# Mutating a helical minibinder against a DUF3887 domain-containing protein

The starting design is a 64-residue minibinder that lays two helices against its target, a DUF3887 domain-containing protein.

Target sequence, possibly one domain of the protein: MSFSTVDFKVFEKKLASAVDSAGSLDEIEAWLRAQQGVKSVQLTDYLMKSNPPQREFIVEFKMQNGSTVKKIVNIFDLGNRQFEFHELRDE

Starting design: MRVLSEEEFFRRFRRTFRNMLLYFLRRIERSPNKAAVIREFIEYYREFMAQYREEYEENLRRQQ

The predicted pose of the binder on its target:
């Protein structure tokens, strides 16, 4: 039984809501860094230009057993300081 | 832009396209006018492929 999976589902819902409310990538990054269990946040350069533009963060989580897990947060930039959360996935 | 290996360049392409495709598939599912969303996707896809070709050719020139 994996309690970390349930934690990530809760985190994902909060993240989607935070992205919906954010007016900038800086706000999303700050929200991520402020979450309990988040060890680091890094905006990547691993994508091509696209329409709508995409942004990705690599987020490290500190797990209860002391290990770390890296996940990718993918977000679409819709313009007019609006964003849409797409996916939280394993690296 | 840094010079990328061919593998890294294709990885960026696939990663970006996958996300774009899934985004548009969700929009099609939700839309009362699916044909309009499909037309928009086709336009963005053509733009994306043109950009991919330009960036690929530039990356290749930088390797020379």
């Amino acid at each position: 039984m994996s309690f970390s999976t349930v934690d990530f589902k809760v985190f994902e819902k909060k993240l989607a809501s935070a992205v919906d409310s954010a007016g900038s990538l800086d706000e999303i990054e700050a929200w991520l860094r402020a979450q309990q269990g988040v060890k680091s946040v890094q905006l990547t350069d691993y994508l091509m230009k696209s329409n709508p533009p995409q942004r990705e963060f690599i987020v490290e989580f500190k797990m209860q057993n002391g290990s770390t897990v890296k996940k990718i947060v993918n977000i679409f930039d819709l313009g007019n300081r609006q964003f849409e959360f797409h996916e939280l996935r394993d690296e | 832009m840094r010079v990328l290996s061919e593998e890294e360049f294709f990885r960026r392409f696939r990663r970006t396209f996958r996300n774009m495709l899934l985004y548009f598939l969700r929009r099609i599912e939700r839309s009362p006018n699916k044909a309009a969303v499909i037309r928009e996707f086709i336009e963005y896809y053509r733009e994306f492929m043109a950009q991919y070709r330009e960036e690929y050719e530039e990356n290749l020139r930088r390797q020379q």

The site combines a target loop, running from D45 to P52, with neighbouring strands. On binder helix 1, R12, F13 and T16 follow the loop, while N19, L22, Y23 and R26 reach the strands. Helix 2 meets the loop through Y44, F48, Q51 and Y52. All structures and outcomes here are computed, and none has been measured in an experiment.

Each design is made from the current lead, the best design so far, and compared with it.

## Design 1: F13->W/F48->L

Both binder phenylalanines rest against target M48, and F48 also touches target S50. One grows to tryptophan and the other shrinks to leucine.

The predicted loss is large, with no reliable placement of the binder. Crowding at 13 or lost packing at 48 could disturb the fit around M48, but the two cannot be separated. The starting design remains the current lead.

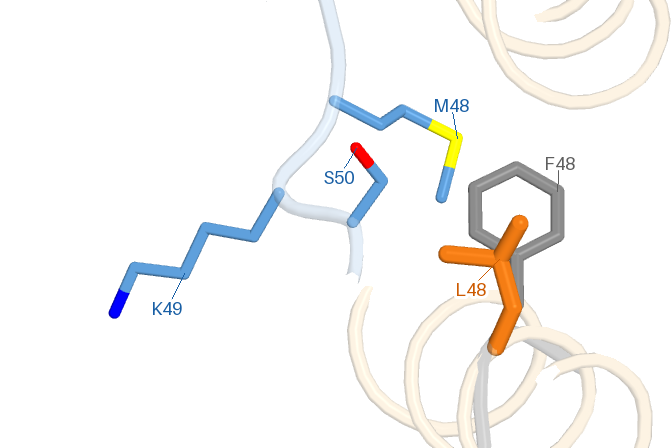
F48->L laid onto the earlier pose, with the old side chain gray, the new one orange and target M48, K49 and S50 blue. In every panel, a dashed line is a polar contact in that particular model; the text follows the consensus of the predictions, so the two can differ.

## Design 2: R12->V/L22->Q

Binder R12 forms a salt bridge with target D45, hydrogen-bonds to its backbone and leans on Y46. Farther along helix 1, L22 lies against target H86.

This design comes out ahead in the prediction and becomes the current lead. V12 packs against target L47, and Q22 adds a hydrogen bond to H86 while keeping the packing. Binder R15 and E47 gain hydrogen bonds to the target's Y46 backbone and N51, respectively, although binder R2 loses its salt bridge with D45. Valine plausibly suits the loop's nonpolar side chains and glutamine the polar histidine ring, and either could account for the gain.

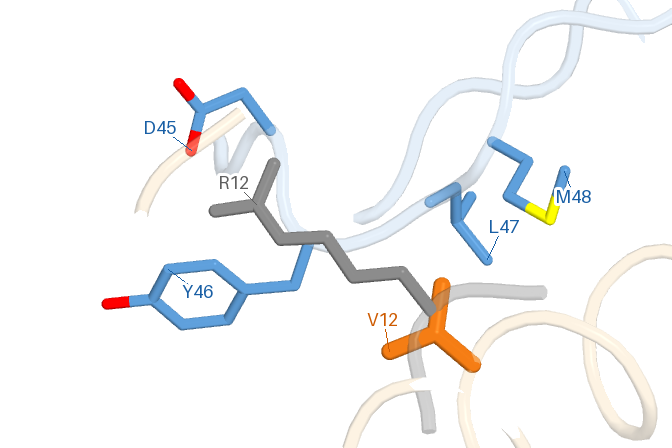
R12->V beside target D45, Y46, L47 and M48.

## Design 3: M1->Q/Q22->H/F48->Y

In the current lead, M1 touches target M48, Q22 hydrogen-bonds to target H86, and F48 covers target M48 and S50.

The modelled interface deteriorates, and the mutations are dropped. Q1 has no lasting contact, H22 meets H86 without the hydrogen bond, and Y48 only grazes M48 and K49. Binder R15 and T16 also lose hydrogen bonds to the loop's backbone. Each mutation gives something up, so any of them may contribute.

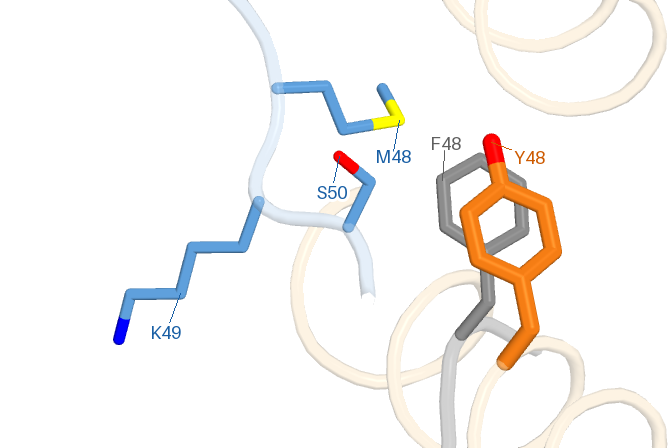
F48->Y near target M48, K49 and S50.

## Design 4: E55->M

E55, on binder helix 2, is at the edge of contact with target M48 and K49. Methionine replaces its charge with a flexible nonpolar chain.

The design falls far behind in the prediction and is set aside. No dependable pose emerges, and the faint contacts of E55 do not explain so large an effect.

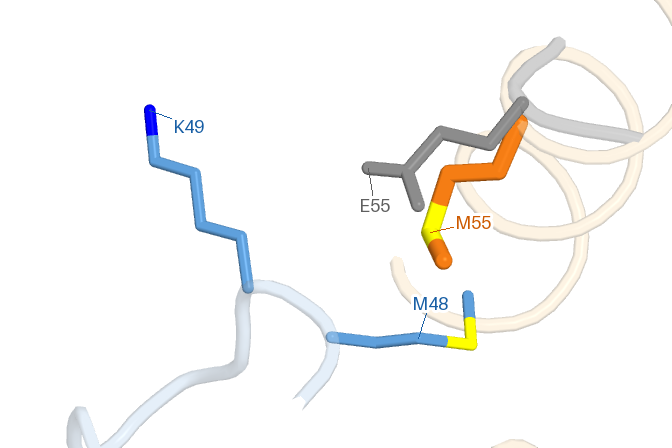
E55->M laid onto the earlier pose, with target M48 and K49.

## Design 5: Q51->N

Binder Q51 rests on target K49. Asparagine keeps the amide on a side chain one carbon shorter.

The result is a predicted gain, making this the current lead. Binder N51 only brushes K49 and no new interaction appears, so the contacts leave the improvement unexplained.

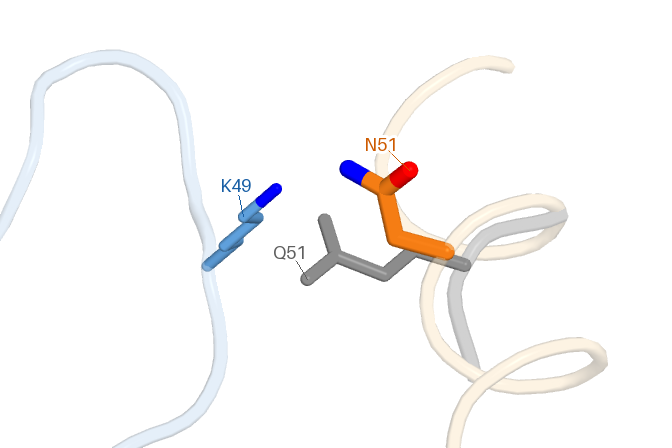
Q51->N next to target K49.

## Design 6: R2->P/Y44->A/E55->M

Binder R2 makes glancing contact with target Y46, binder Y44 lies against target N51, and binder E55 skims target M48 and K49. All three become nonpolar.

The modelled interface improves, and all three mutations pass into the current lead. P2 packs against Y46, A44 still reaches target N51, and M55 settles onto M48 and K49. Binder M1 gains a backbone hydrogen bond to target D45, and binder V12 picks up contact with M48 as Y52 loses it.

Proline may steady the binder's N-terminus against the loop, though its effect is not isolated. E55->M was a large predicted loss in design 4, so a mutation's outcome can depend on the sequence around it.

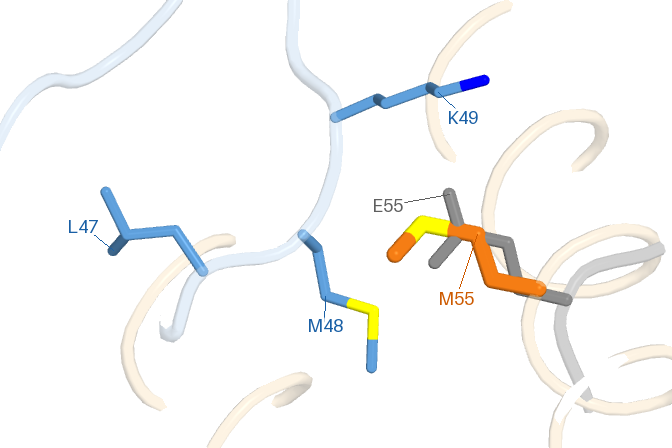
E55->M beside target L47, M48 and K49.

## Design 7: F10->D

F10, on binder helix 1, has no lasting contact with the target. Aspartate exchanges its ring for a small acidic group.

The prediction is essentially unchanged, and the current lead stays. D10 does not engage the target either, which probably explains why such a sharp chemical change matters so little.

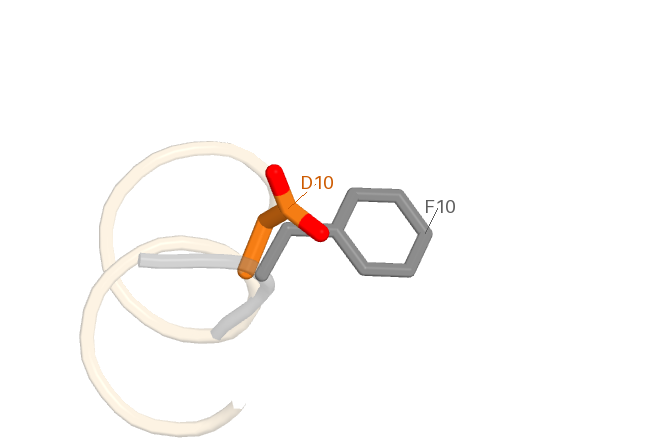
F10->D, with no target residue near enough to draw.

## Design 8: F24->Y/E29->A

Binder F24 sits against target P52, while binder E29 has no steady partner on the target.

This design comes out about level and is not carried forward. Y24 keeps the P52 contact and hydrogen-bonds to the backbone of target N51, while binder A44 loses touch with that residue. A29 stays out of the interface. The changes may offset each other, and an added hydrogen bond need not bring a predicted gain.

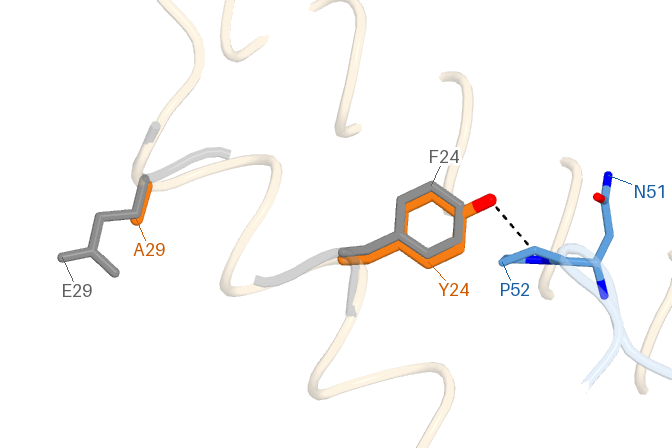
F24->Y/E29->A, with target N51 and P52.

## Design 9: F13->R

Binder F13 is one of the nonpolar residues around target M48. Arginine puts a positive charge in its place.

A large predicted loss follows, without a trustworthy pose, and F13 is retained. The likely cause is the cost of burying a charge beside methionine, in a cluster otherwise suited to hydrophobic packing.

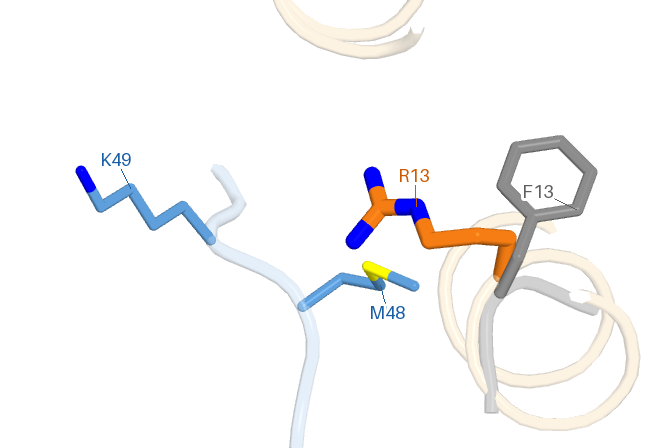
F13->R laid onto the earlier pose, near target M48 and K49.

## Design 10: L21->A

Binder L21 lies on helix 1 without a persistent target contact. Alanine removes most of its side chain.

The prediction shows neither gain nor loss, so the current lead stands. A21 is likewise clear of the target, suggesting that the interface needs no bulk here. Binder A44 again slips off target N51 at no evident cost.

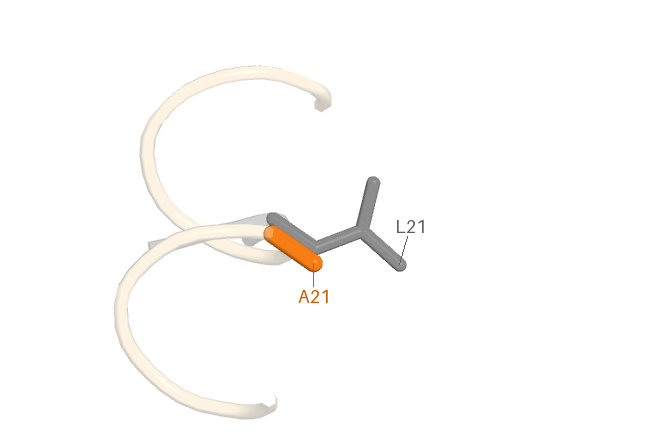
L21->A, with no target residue close enough to show.

## Design 11: M1->A/Y23->L/E47->M

Binder M1 makes a backbone hydrogen bond to target D45 and touches Y46. Binder Y23 spreads across target P52, F76, L78 and E84, and binder E47 hydrogen-bonds to target N51.

The modelled interface deteriorates sharply, leaving the binder's position uncertain, and nothing is kept. Leucine probably cannot span the surface that tyrosine covers, and methionine cannot replace glutamate's hydrogen bond. With three simultaneous mutations, however, the cause remains open.

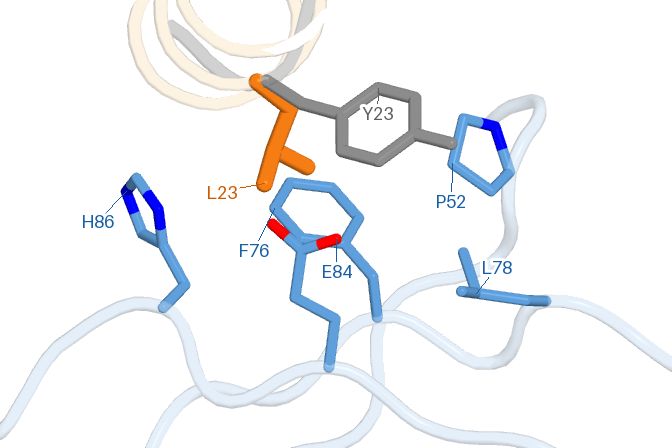
Y23->L laid onto the earlier pose, among target P52, F76, L78, E84 and H86.

## Design 12: F13->L/M55->E

Binder F13 contacts target M48, and binder M55 contacts both M48 and K49. Position 13 becomes aliphatic, while 55 returns to its original glutamate.

The design roughly ties with the current lead in the prediction and does not replace it. L13 still packs against M48. E55 keeps methionine's contacts and adds a hydrogen bond to the K49 backbone. Unless the two effects cancel, position 13 needs hydrophobicity more than a ring, and methionine is dispensable at 55.

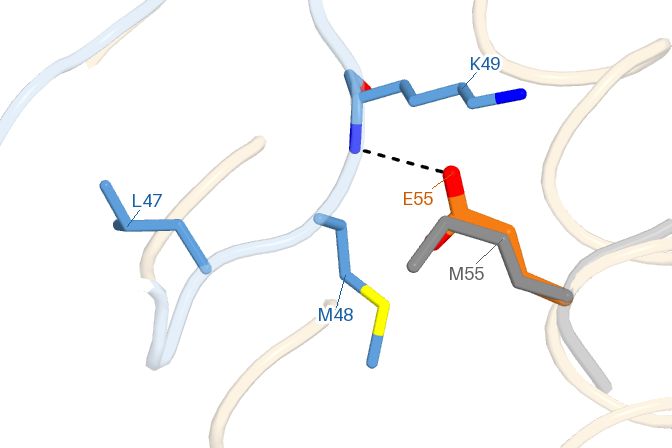
M55->E beside target L47, M48 and K49.

## Design 13: P2->F/M55->Y

Aromatic rings replace binder P2, which rests on target Y46, and binder M55, which lies over target M48 and K49.

The pair comes out behind in the prediction and is discarded. Y55 preserves the packing, but F2 finds no stable contact, and binder M1 loses its backbone hydrogen bond to target D45. This points to a loosened N-terminus, although a cost from tyrosine cannot be excluded.

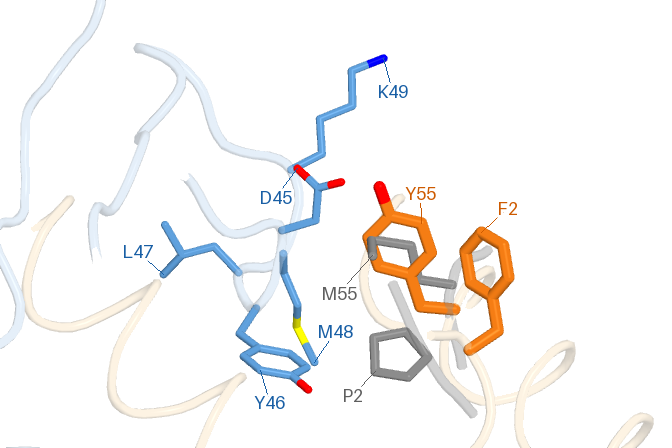
P2->F/M55->Y along target residues D45 to K49.

## Design 14: M1->Q/Q22->E/A35->E

Binder M1 engages target D45 and Y46, and binder Q22 hydrogen-bonds to target H86. A35, on helix 2, has no regular contact with the target.

The outcome is a predicted loss, leaving the current lead in place. Q1 gives up methionine's contacts and merely grazes target L47. E22 keeps the bond to H86 but brings a negative charge near target E87, while E35 remains unengaged. Charge repulsion, a detached N-terminus or both could be responsible.

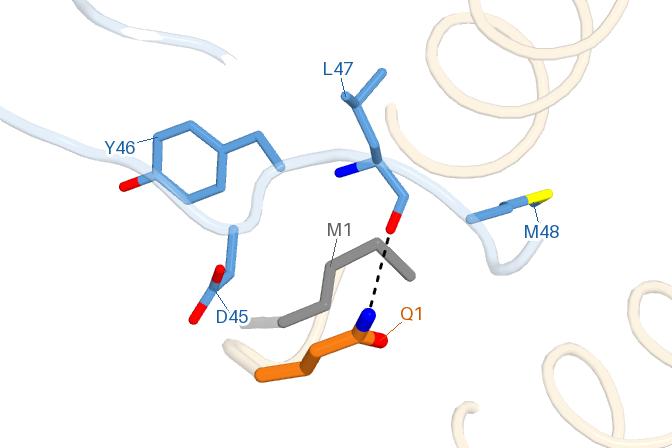
M1->Q near target D45, Y46, L47 and M48.

## Design 15: T16->L

Binder T16 packs against target M48 and hydrogen-bonds to its backbone, while its own backbone bonds to target Q54. Leucine is larger and has no hydroxyl.

The prediction puts this design behind, so T16 stays. L16 touches M48 and Q54 and keeps the bond to Q54, but the bond to M48 disappears. Binder V12 also leaves target L47, and binder E47 loses its bond to target N51. A small hydroxyl-bearing residue seems to fit the loop's backbone better than extra hydrophobic bulk.

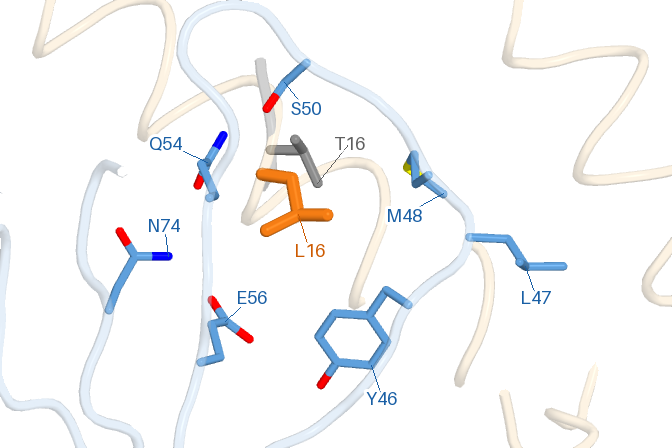
T16->L among target Y46, L47, M48, S50, Q54, E56 and N74.

## Design 16: M1->R/N19->F

Binder M1 lies along target D45 and Y46. Binder N19 bridges target Q54 and H86 with hydrogen bonds.

The predicted loss is large, no convincing pose is found, and neither mutation is adopted. Phenylalanine cannot reproduce the amide's hydrogen bonds and may crowd this polar spot, though arginine at position 1 could also contribute.

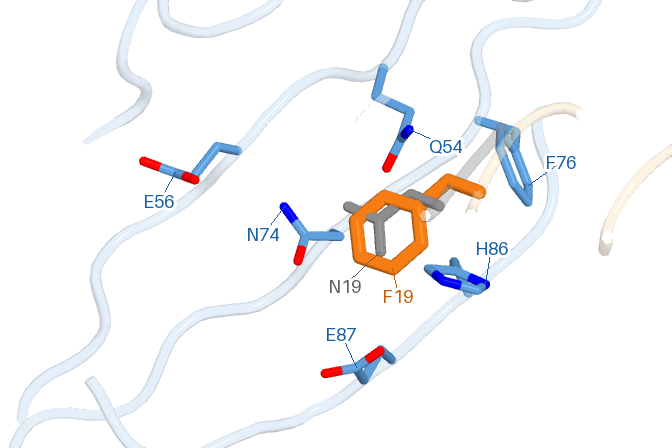
N19->F laid onto the earlier pose, with target Q54, E56, N74, F76, H86 and E87.

## The final design

Design 6 is the best overall and comes out far ahead of the start in the prediction, with a confidently modelled interface. It carries R2->P/R12->V/L22->Q/Y44->A/Q51->N/E55->M.

Final sequence: MPVLSEEEFFRVFRRTFRNMLQYFLRRIERSPNKAAVIREFIEAYREFMANYREMYEENLRRQQ

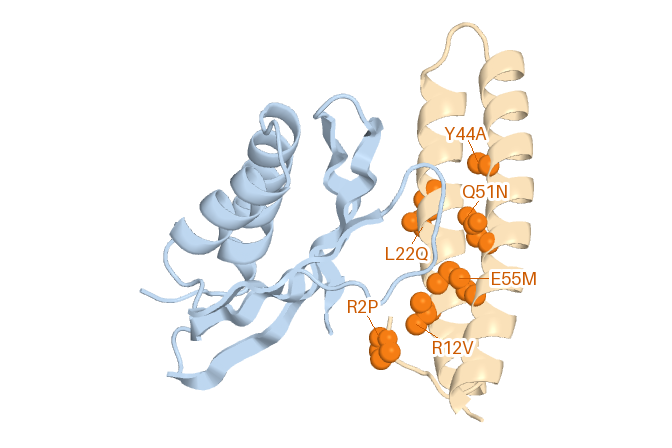
The final complex, with the target pale blue, the binder pale orange and side chains that differ from the start as orange spheres.

## What this target wants from a binder

Along the target loop, the predictions favor nonpolar packing around Y46, L47 and M48. Binder M1, P2 and L4 cover Y46, while F9, V12, F13, F48 and M55 surround M48. Leucine at 13 with glutamate at 55 serves about as well. At 16, the predictions favor threonine, whose hydroxyl can bond to the loop's backbone, over leucine.

Over the strands, the favored arrangement pairs neutral amides with a broad aromatic ring. Binder N19 bonds to target Q54 and H86, and binder Q22 to H86. Binder Y23 spans target P52, F76, L78 and E84, and binder R26, never varied here, forms a salt bridge with E84. Binder positions 10, 21 and 29 appear tolerant of change.

The clearest things to avoid are arginine at 13 and leucine at 16, each a predicted loss alone. With less certainty, because the mutations came in groups, the predictions also disfavor replacing M1, P2 or F48, a bulky ring at 19, histidine or glutamate at 22, and a smaller side chain at 23.